Engineer: The target is a DUF4183 domain-containing protein from Bacillales, possibly a single domain of it: MINTPKRLYVNLPGTTITTAYTVPALTTTIVKNIHIANNTSVVSTVTIHLVPFGQTAANSNKIIASYPVKPNDSISVDLSSVLHSGDTIQVSQGTASAISVYISGVECV

The starting antibody Fv is: VH: QVQLQESGPGLVKPSQTLSLTCSFSGFSLSSNEYAVGWIRQPSGKGLEWLAYIIYYDNKRYNPSLKSRLTISKDTSKNQVSLKITSVTAADTAVYFCARAYFSIIDYWGQGTLVTVSS VL: DIQMTQSTSSLSASVGDRVTITCRASQRISRYLAWYQQKPGKAVKLLIYYASNLQSGVPSRFSGSGSGTDYTLTISSLQQEDFATYFCQQYDSRPFTFGQGTKLEIK

Structure prediction before any mutation:
């Protein structure tokens, strides 16, 4: 078994839900941390789903739901969420170009 | 159209090394969504996975057989190879090559019989 | 290792019958279960993944259900071409393991 620490996603998500990360074939990913920063002087929201393979983003797989992030502030969420091959992390924000998201984890082969 | 084809020796003597090659088409191991692996079926018995390989040469072996197995790939030829050292009669089986799409085995070859006999 | 048990090794039925094949896991597998069809001399065919999702190109008479440790494959109206051996397989934890198979014979 090979366990590789990895940057799973580093970007500014769009205002529509999109895929940030897909777990590779025959791999298990443990999501360890999601760091979220608001780069603007106004409140903006962030939404994050952990979507099982074969499903779509829905309330049943939403883990951060339109969470308001204060201006020029950040939050850090520690996790031990297990994702199987083909599962996705999907992200969006409420305001264009406001929120940056950094997701860290471990890929286990 | 996705296809996988096994090729192997048919007959192997005990203590020798069994070498198998899987040639495939319709996809590539140059992306992270696919893996190719080997599954065997002894006569009248269940299926047993042996090894698989994904892009970046990441590979995994069945722990009960790990010391005897080697999997490798040649991405430019769309080939995956398996070697099993020190074979015995217990290694007599039909050997299948298969593709996984993420964790789901969605395409198999038709299998190649390997008999270990003096 | 997770053991997958198909309690019935052979099953006889007639064309048109409803057939149910069962599979039990030695521990919970969270619906990470696939069903396969194996015919002599042919490549093995994926029928169902994630316990109940029908693979593209598989006839709608095939369906899967179950959760936890108990899973079933159902053929709602058996056809001549469905004469085959059926395997379940878990992909929840490594090593991925298969049931021993259920041979479906047409009377």
């Amino acid at each position: 078994m090979i366990n590789t620490p990895k940057r799973l996603y580093v970007n500014l998500p769009g205002t529509t839900i999109t895929t940030a990360y897909t777990v590779p074939a025959l791999t298990t990913t443990i999501v360890k941390n999601i760091h979220i920063a608001n780069n603007t002087s106004v409140v903006s929201t962030v939404t994050i789903h952990l979507v099982p393979f074969g499903q779509t983003a829905a309330n049943s797989n939403k883990i951060i739901a339109s969470y308001p992030v204060k201006p020029n502030d950040s939050i850090s969420v520690d996790l031990s969420s297990v994702l199987h091959s083909g599962d996705t992390i999907q992200v969006s924000q409420g305001t264009a170009s406001a929120i940056s998201v950094y997701i860290s984890g471990v890929e286990c082969v | 159209q996705v296809q996988l084809q096994e090729s192997g020796p048919g007959l192997v003597k005990p203590s020798q090394t069994l070498s198998l090659t899987c040639s495939f088409s319709g996809f590539s191991l140059s992306s992270n969504e696919y893996a190719v692996g080997w599954i065997r079926q002894p006569s009248g018995k269940g299926l047993e996975w042996l090894a698989y390989i994904i892009y970046y040469d990441n590979k995994r072996y069945n722990p009960s057989l790990k010391s005897r197995l080697t999997i490798s790939k040649d991405t430019s030829k769309n080939q995956v190879s398996l070697k099993i050292t020190s074979v015995t009669a217990a290694d007599t089986a039909v050997y299948f090559c298969a593709r996984a799409y993420f964790s789901i085995i969605d395409y198999w070859g038709q299998g190649t019989l390997v008999t270990v006999s003096s | 290792d997770i053991q997958m048990t198909q309690s019935t090794s052979s099953l006889s039925a007639s064309v048109g019958d409803r057939v149910t094949i069962t599979c039990r896991a030695s521990q919970r597998i969270s619906r990470y279960l696939a069903w396969y069809q194996q015919k002599p001399g042919k490549a093995v065919k994926l029928l169902i993944y994630y316990a109940s999702n029908l693979q593209s190109g598989v006839p709608s008479r095939f369906s899967g259900s179950g959760s936890g440790t108990d899973y079933t494959l159902t053929i709602s109206s058996l056809q001549q071409e469905d004469f085959a051996t059926y395997f379940c397989q878990q992909y929840d934890s490594r090593p991925f393991t298969f049931g021993q198979g259920t041979k479906l014979e047409i009377k």

Where does it sit?

Analyst: Over the target's Pro24–Ala25–Leu26 loop, reaching Phe53, Ser85 and the C-terminal Val109. Antibody residues carry a VH or VL label, and unlabelled ones belong to the target. Numbering is sequential along each chain. All structures and binding outcomes here are computed predictions, not measurements.

Engineer: Does VH Ala35→Val hurt binding?

Analyst: No, predicted binding is essentially unchanged. Valine keeps this CDR-H1 position against Leu26 and adds Ala25. VH Arg60 gains contacts at both target termini, while VH Ile54 leaves Ala25 and VH Ala100 leaves Leu26. Only improvements carry forward, so the starting design remains the parent.

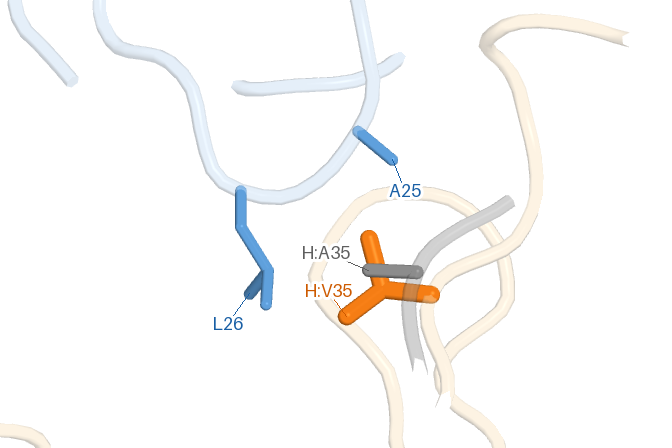
VH Ala35→Val beside Ala25 and Leu26, with the old side chain gray, the new one orange and target residues blue. The close-ups each come from a single predicted structure, whose polar contacts are dashed; the description keeps to bonds found in a majority of the models.

Engineer: Is the VH Tyr52→Trp mutant worth pursuing?

Analyst: Not for binding, which is predicted to stay level. Either ring rests on Leu26 from CDR-H2. VL Arg94 also comes against that leucine, with no evident benefit.

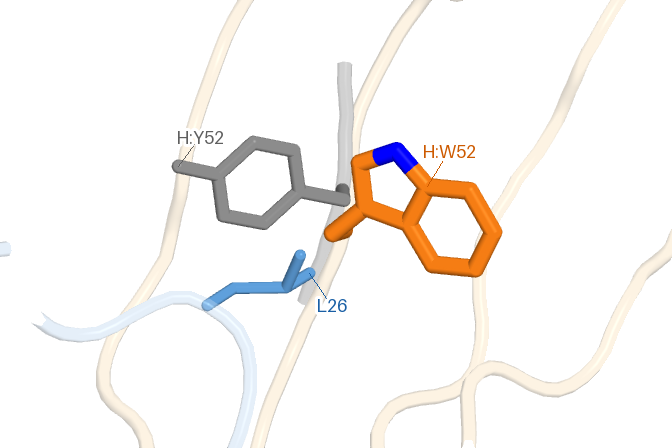
VH Tyr52→Trp beside target Leu26.

Engineer: Does VH Asn32→Ile make a better binder?

Analyst: Yes, a far better one by prediction, and it becomes the parent. This CDR-H1 residue keeps its backbone hydrogen bond with Ala25 and its contact with Pro24, and now reaches Thr22. A branched hydrocarbon probably covers the proline ring and threonine methyl better than a polar amide. The gain comes despite contacts lost between VH Phe102 and Val23, VH Ile104 and Phe53, and VL Tyr32 and His84.

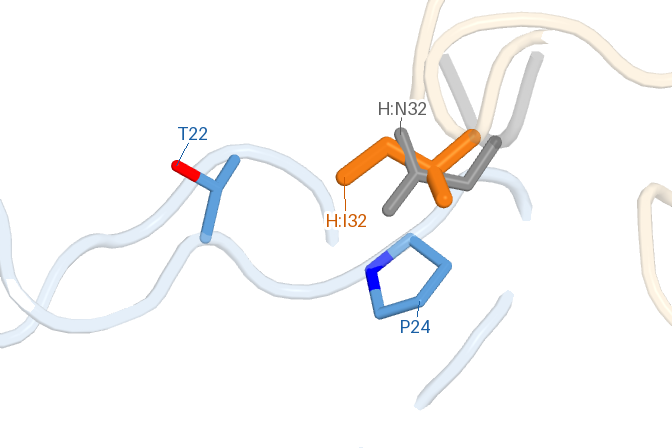
VH Asn32→Ile with target Thr22 and Pro24.

Engineer: Might the VL Asp92→His mutant bind more poorly?

Analyst: No, similar binding is expected. The CDR-L3 aspartate only grazes His84, and histidine finds no lasting contact.

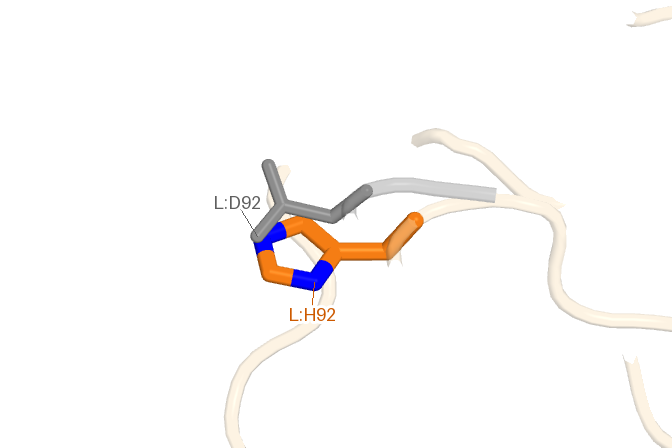
A close-up of VL Asp92→His, with no target residue near enough to draw.

Engineer: Does VH Tyr101→Asp hurt binding?

Analyst: Yes, it weakens predicted binding. The CDR-H3 tyrosine lies against Phe53, whereas aspartate has no stable contact with the target. A short, charged side chain seems a poor replacement for a ring beside phenylalanine.

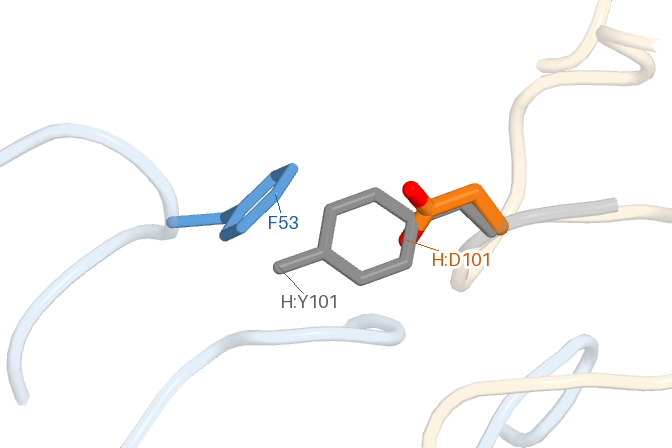
VH Tyr101→Asp near target Phe53.

Engineer: Is VH Tyr34→Phe worth pursuing?

Analyst: Not for binding; the prediction is about the same. Both rings merely brush Ala25, so the hydroxyl appears to matter little.

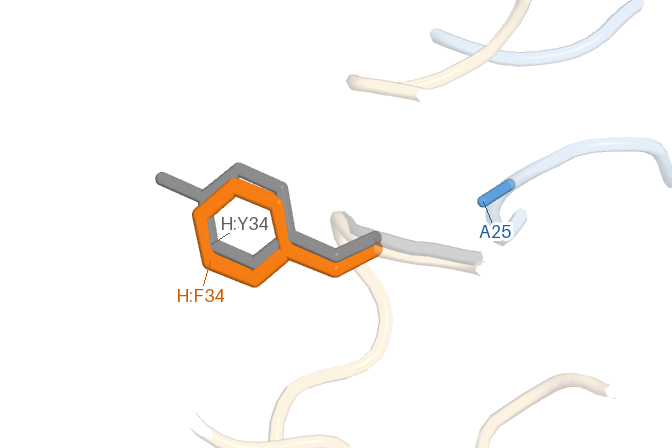
VH Tyr34→Phe near target Ala25.

Engineer: Does VH Ala100→Arg improve the binder?

Analyst: No, it is predicted to bind worse. Arginine still touches Leu26, while VH Ile54 gains contact with Leu26 and VH Ile104 with Phe53. However, hydrogen bonds from VH Ser103 to Ser85 and from VL Arg94 to Thr28 disappear. Fitting a long, charged side chain beside the leucine may disturb its neighbours.

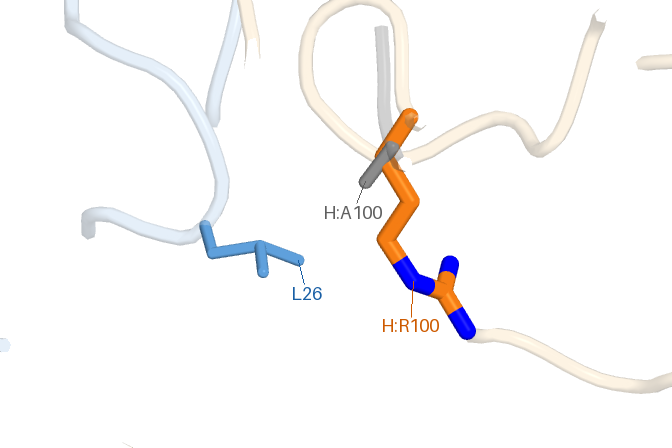
VH Ala100→Arg beside target Leu26.

Engineer: Might VH Phe102→Val weaken binding?

Analyst: Yes, poorer binding is expected. Valine keeps the backbone hydrogen bond with Leu26 and still meets Phe53, Ser85 and Gly86, but loses Thr22 and Pro24. The bond from VH Ser103 to Ser85 also goes. The larger ring apparently spans surfaces that valine cannot reach together.

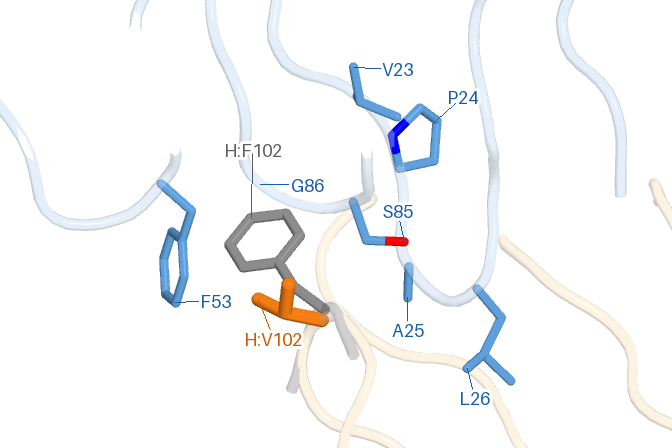
VH Phe102→Val among target Val23, Pro24, Ala25, Leu26, Phe53, Ser85 and Gly86.

Engineer: Does VH Ser103→Thr hurt binding?

Analyst: Yes, modelled binding falls. Serine hydrogen-bonds to Ser85, but threonine only skims Ser85 and Leu26. VL Arg94 also loses a hydrogen bond to the Cys108 backbone. The added methyl may keep the hydroxyl from lining up.

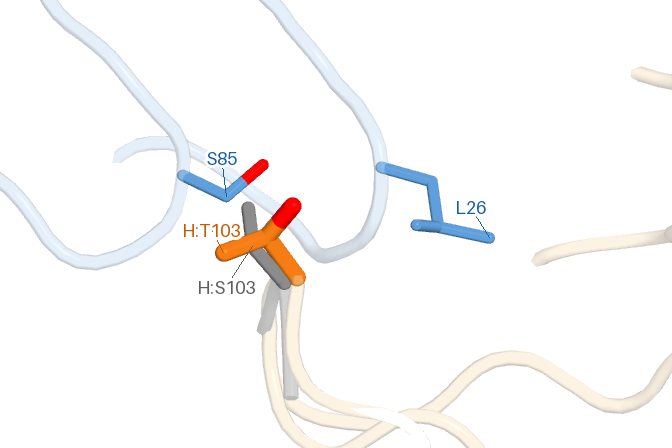
VH Ser103→Thr with target Leu26 and Ser85.

Engineer: Is the mutant combining VH Ala35→Lys and VH Lys59→Arg worth pursuing?

Analyst: No, predicted binding is far worse. In the parent, VH Ala35 sits against Leu26 and VH Lys59 lightly touches Ile2 and Val109. The mutant cannot be placed reliably on the target, so its contacts are unknown. Crowding a charged lysine against Leu26 is a plausible cause, but neither substitution is tested alone.

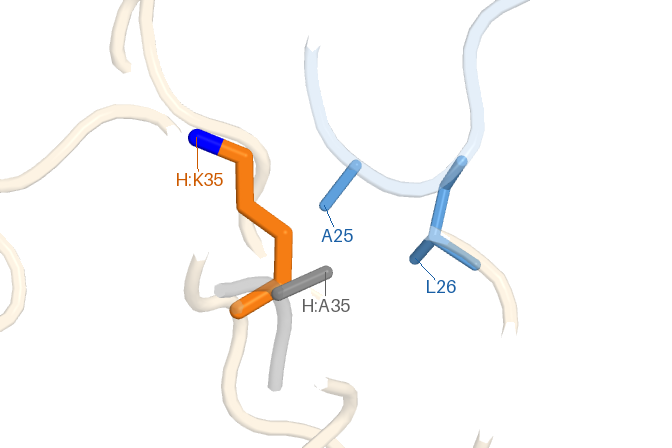
VH Ala35→Lys with target Ala25 and Leu26.

Engineer: Does VH Ser103→His make a better binder?

Analyst: No, it is predicted to be much the same. Histidine lies against Phe53 and Ser85 and hydrogen-bonds to the Ser85 backbone. Keeping a link to Ser85 may explain why it is tolerated where threonine is not.

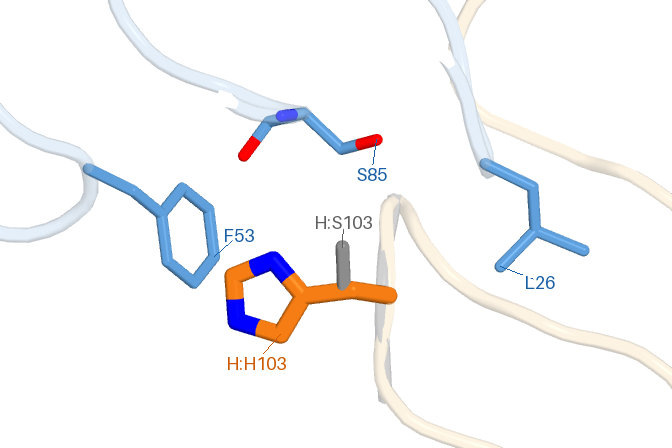
VH Ser103→His with target Leu26, Phe53 and Ser85.

Engineer: Might VH Tyr56→Glu together with VH Asn58→Lys weaken binding?

Analyst: No, better binding is expected, and both CDR-H2 substitutions join the parent. Lysine keeps asparagine's contact with Val109 and adds a salt bridge to Glu107. Glutamate replaces a tyrosine that scarcely reaches Lys6, and lies near the similarly charged Glu107, a possible cost. VH Tyr55 also gains a hydrogen bond to Lys6 and contact with Pro24. The salt bridge plausibly helps, but neither substitution can be credited separately.

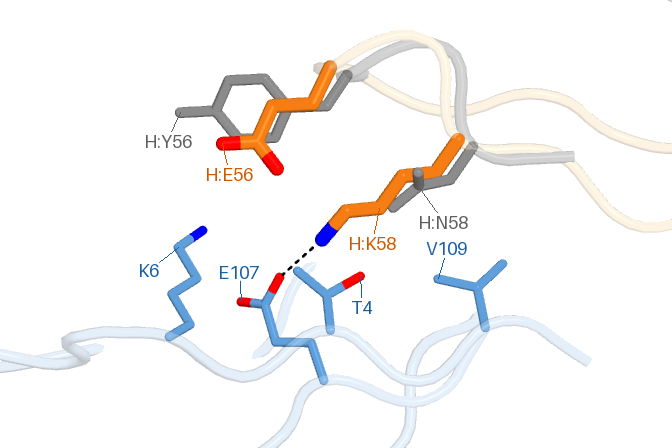
VH Tyr56→Glu and VH Asn58→Lys with target Thr4, Lys6, Glu107 and Val109.

Engineer: Does VH Arg60→Ile hurt binding?

Analyst: No, it helps predicted binding, and this mutant becomes the parent. Arginine rests on Val109, while isoleucine touches both Val109 and Leu26. VH Ile54 also meets Leu26. Better nonpolar enclosure of that leucine seems to outweigh the loss of hydrogen bonds from VH Ser103 to Ser85 and from VL Arg94 to Thr28, so those bonds look dispensable in this setting.

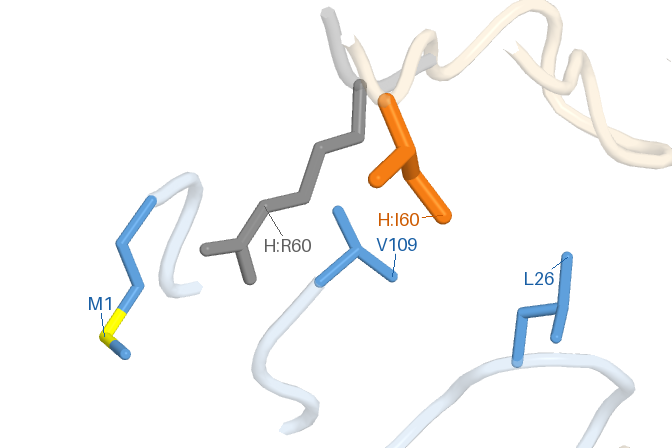
VH Arg60→Ile with target Met1, Leu26 and Val109.

Engineer: Is VL Arg94→Leu with VL Phe96→Trp worth pursuing?

Analyst: No, computed binding is worse. In CDR-L3, arginine leans on Val109, but leucine holds no consistent contact. Tryptophan meets Leu26 as phenylalanine does. The lost contact, the bulkier ring or both could be responsible.

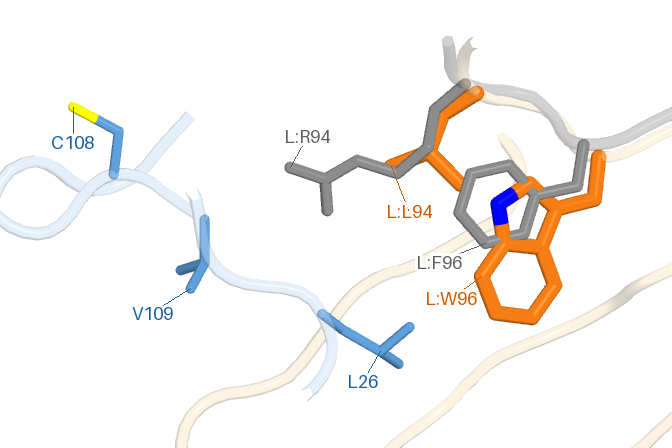
VL Arg94→Leu and VL Phe96→Trp with target Leu26, Cys108 and Val109.

Engineer: Does VH Glu33→Met improve the binder?

Analyst: No, predicted binding is about the same. Either side chain makes only glancing contact with Ala25, and the parent stays.

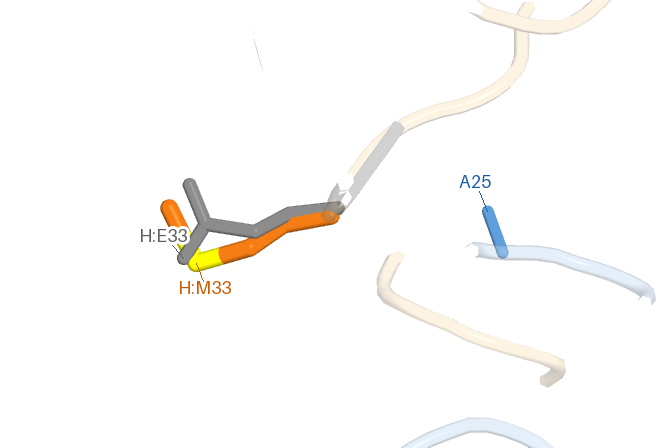
VH Glu33→Met near target Ala25.

Engineer: Which design comes out best?

Analyst: The one carrying VH Asn32→Ile, VH Tyr56→Glu, VH Asn58→Lys and VH Arg60→Ile. It is predicted to bind far better than the start, with a confidently modelled interface in which VH Glu56 forms a salt bridge with Lys6 while remaining near Glu107. Its sequence is: VH: QVQLQESGPGLVKPSQTLSLTCSFSGFSLSSIEYAVGWIRQPSGKGLEWLAYIIYEDKKIYNPSLKSRLTISKDTSKNQVSLKITSVTAADTAVYFCARAYFSIIDYWGQGTLVTVSS VL: DIQMTQSTSSLSASVGDRVTITCRASQRISRYLAWYQQKPGKAVKLLIYYASNLQSGVPSRFSGSGSGTDYTLTISSLQQEDFATYFCQQYDSRPFTFGQGTKLEIK

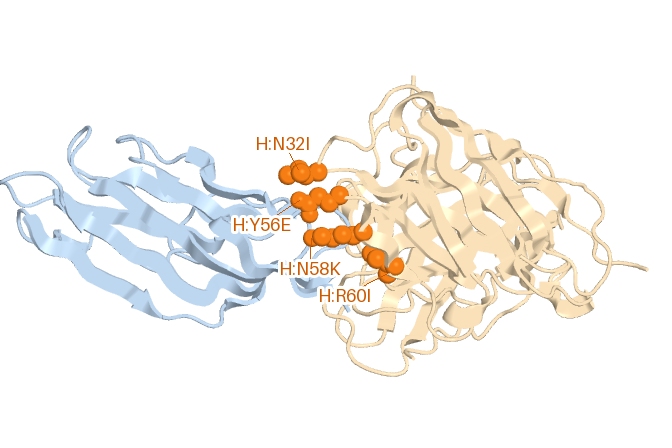
The whole final complex, with the target pale blue, the binder pale orange and side chains that differ from the start as orange spheres.

Engineer: What does this target want from a binder?

Analyst: The predictions favor backbone hydrogen bonds to Ala25 and Leu26, surrounded by nonpolar side chains. VH Ile32 and VH Phe102 supply those bonds, and their branched and aromatic side chains cover Thr22 and Pro24. Leu26 is enclosed by small VH Ala35, aliphatic VH Ile54 and VH Ile60, and aromatic VH Tyr52 and VL Phe96. Phe53 suits a ring at VH position 101. Near Lys6 and Glu107, VH Glu56 and VH Lys58 are favored as a pair.

The predictions argue against arginine at VH position 100, aspartate at VH 101, valine at VH 102 and threonine at VH 103. They also disfavor VH Lys35 combined with VH Arg59, and VL Leu94 combined with VL Trp96. The substitutions tried at the fringe, at VH 33, VH 34 and VL 92, make little predicted difference.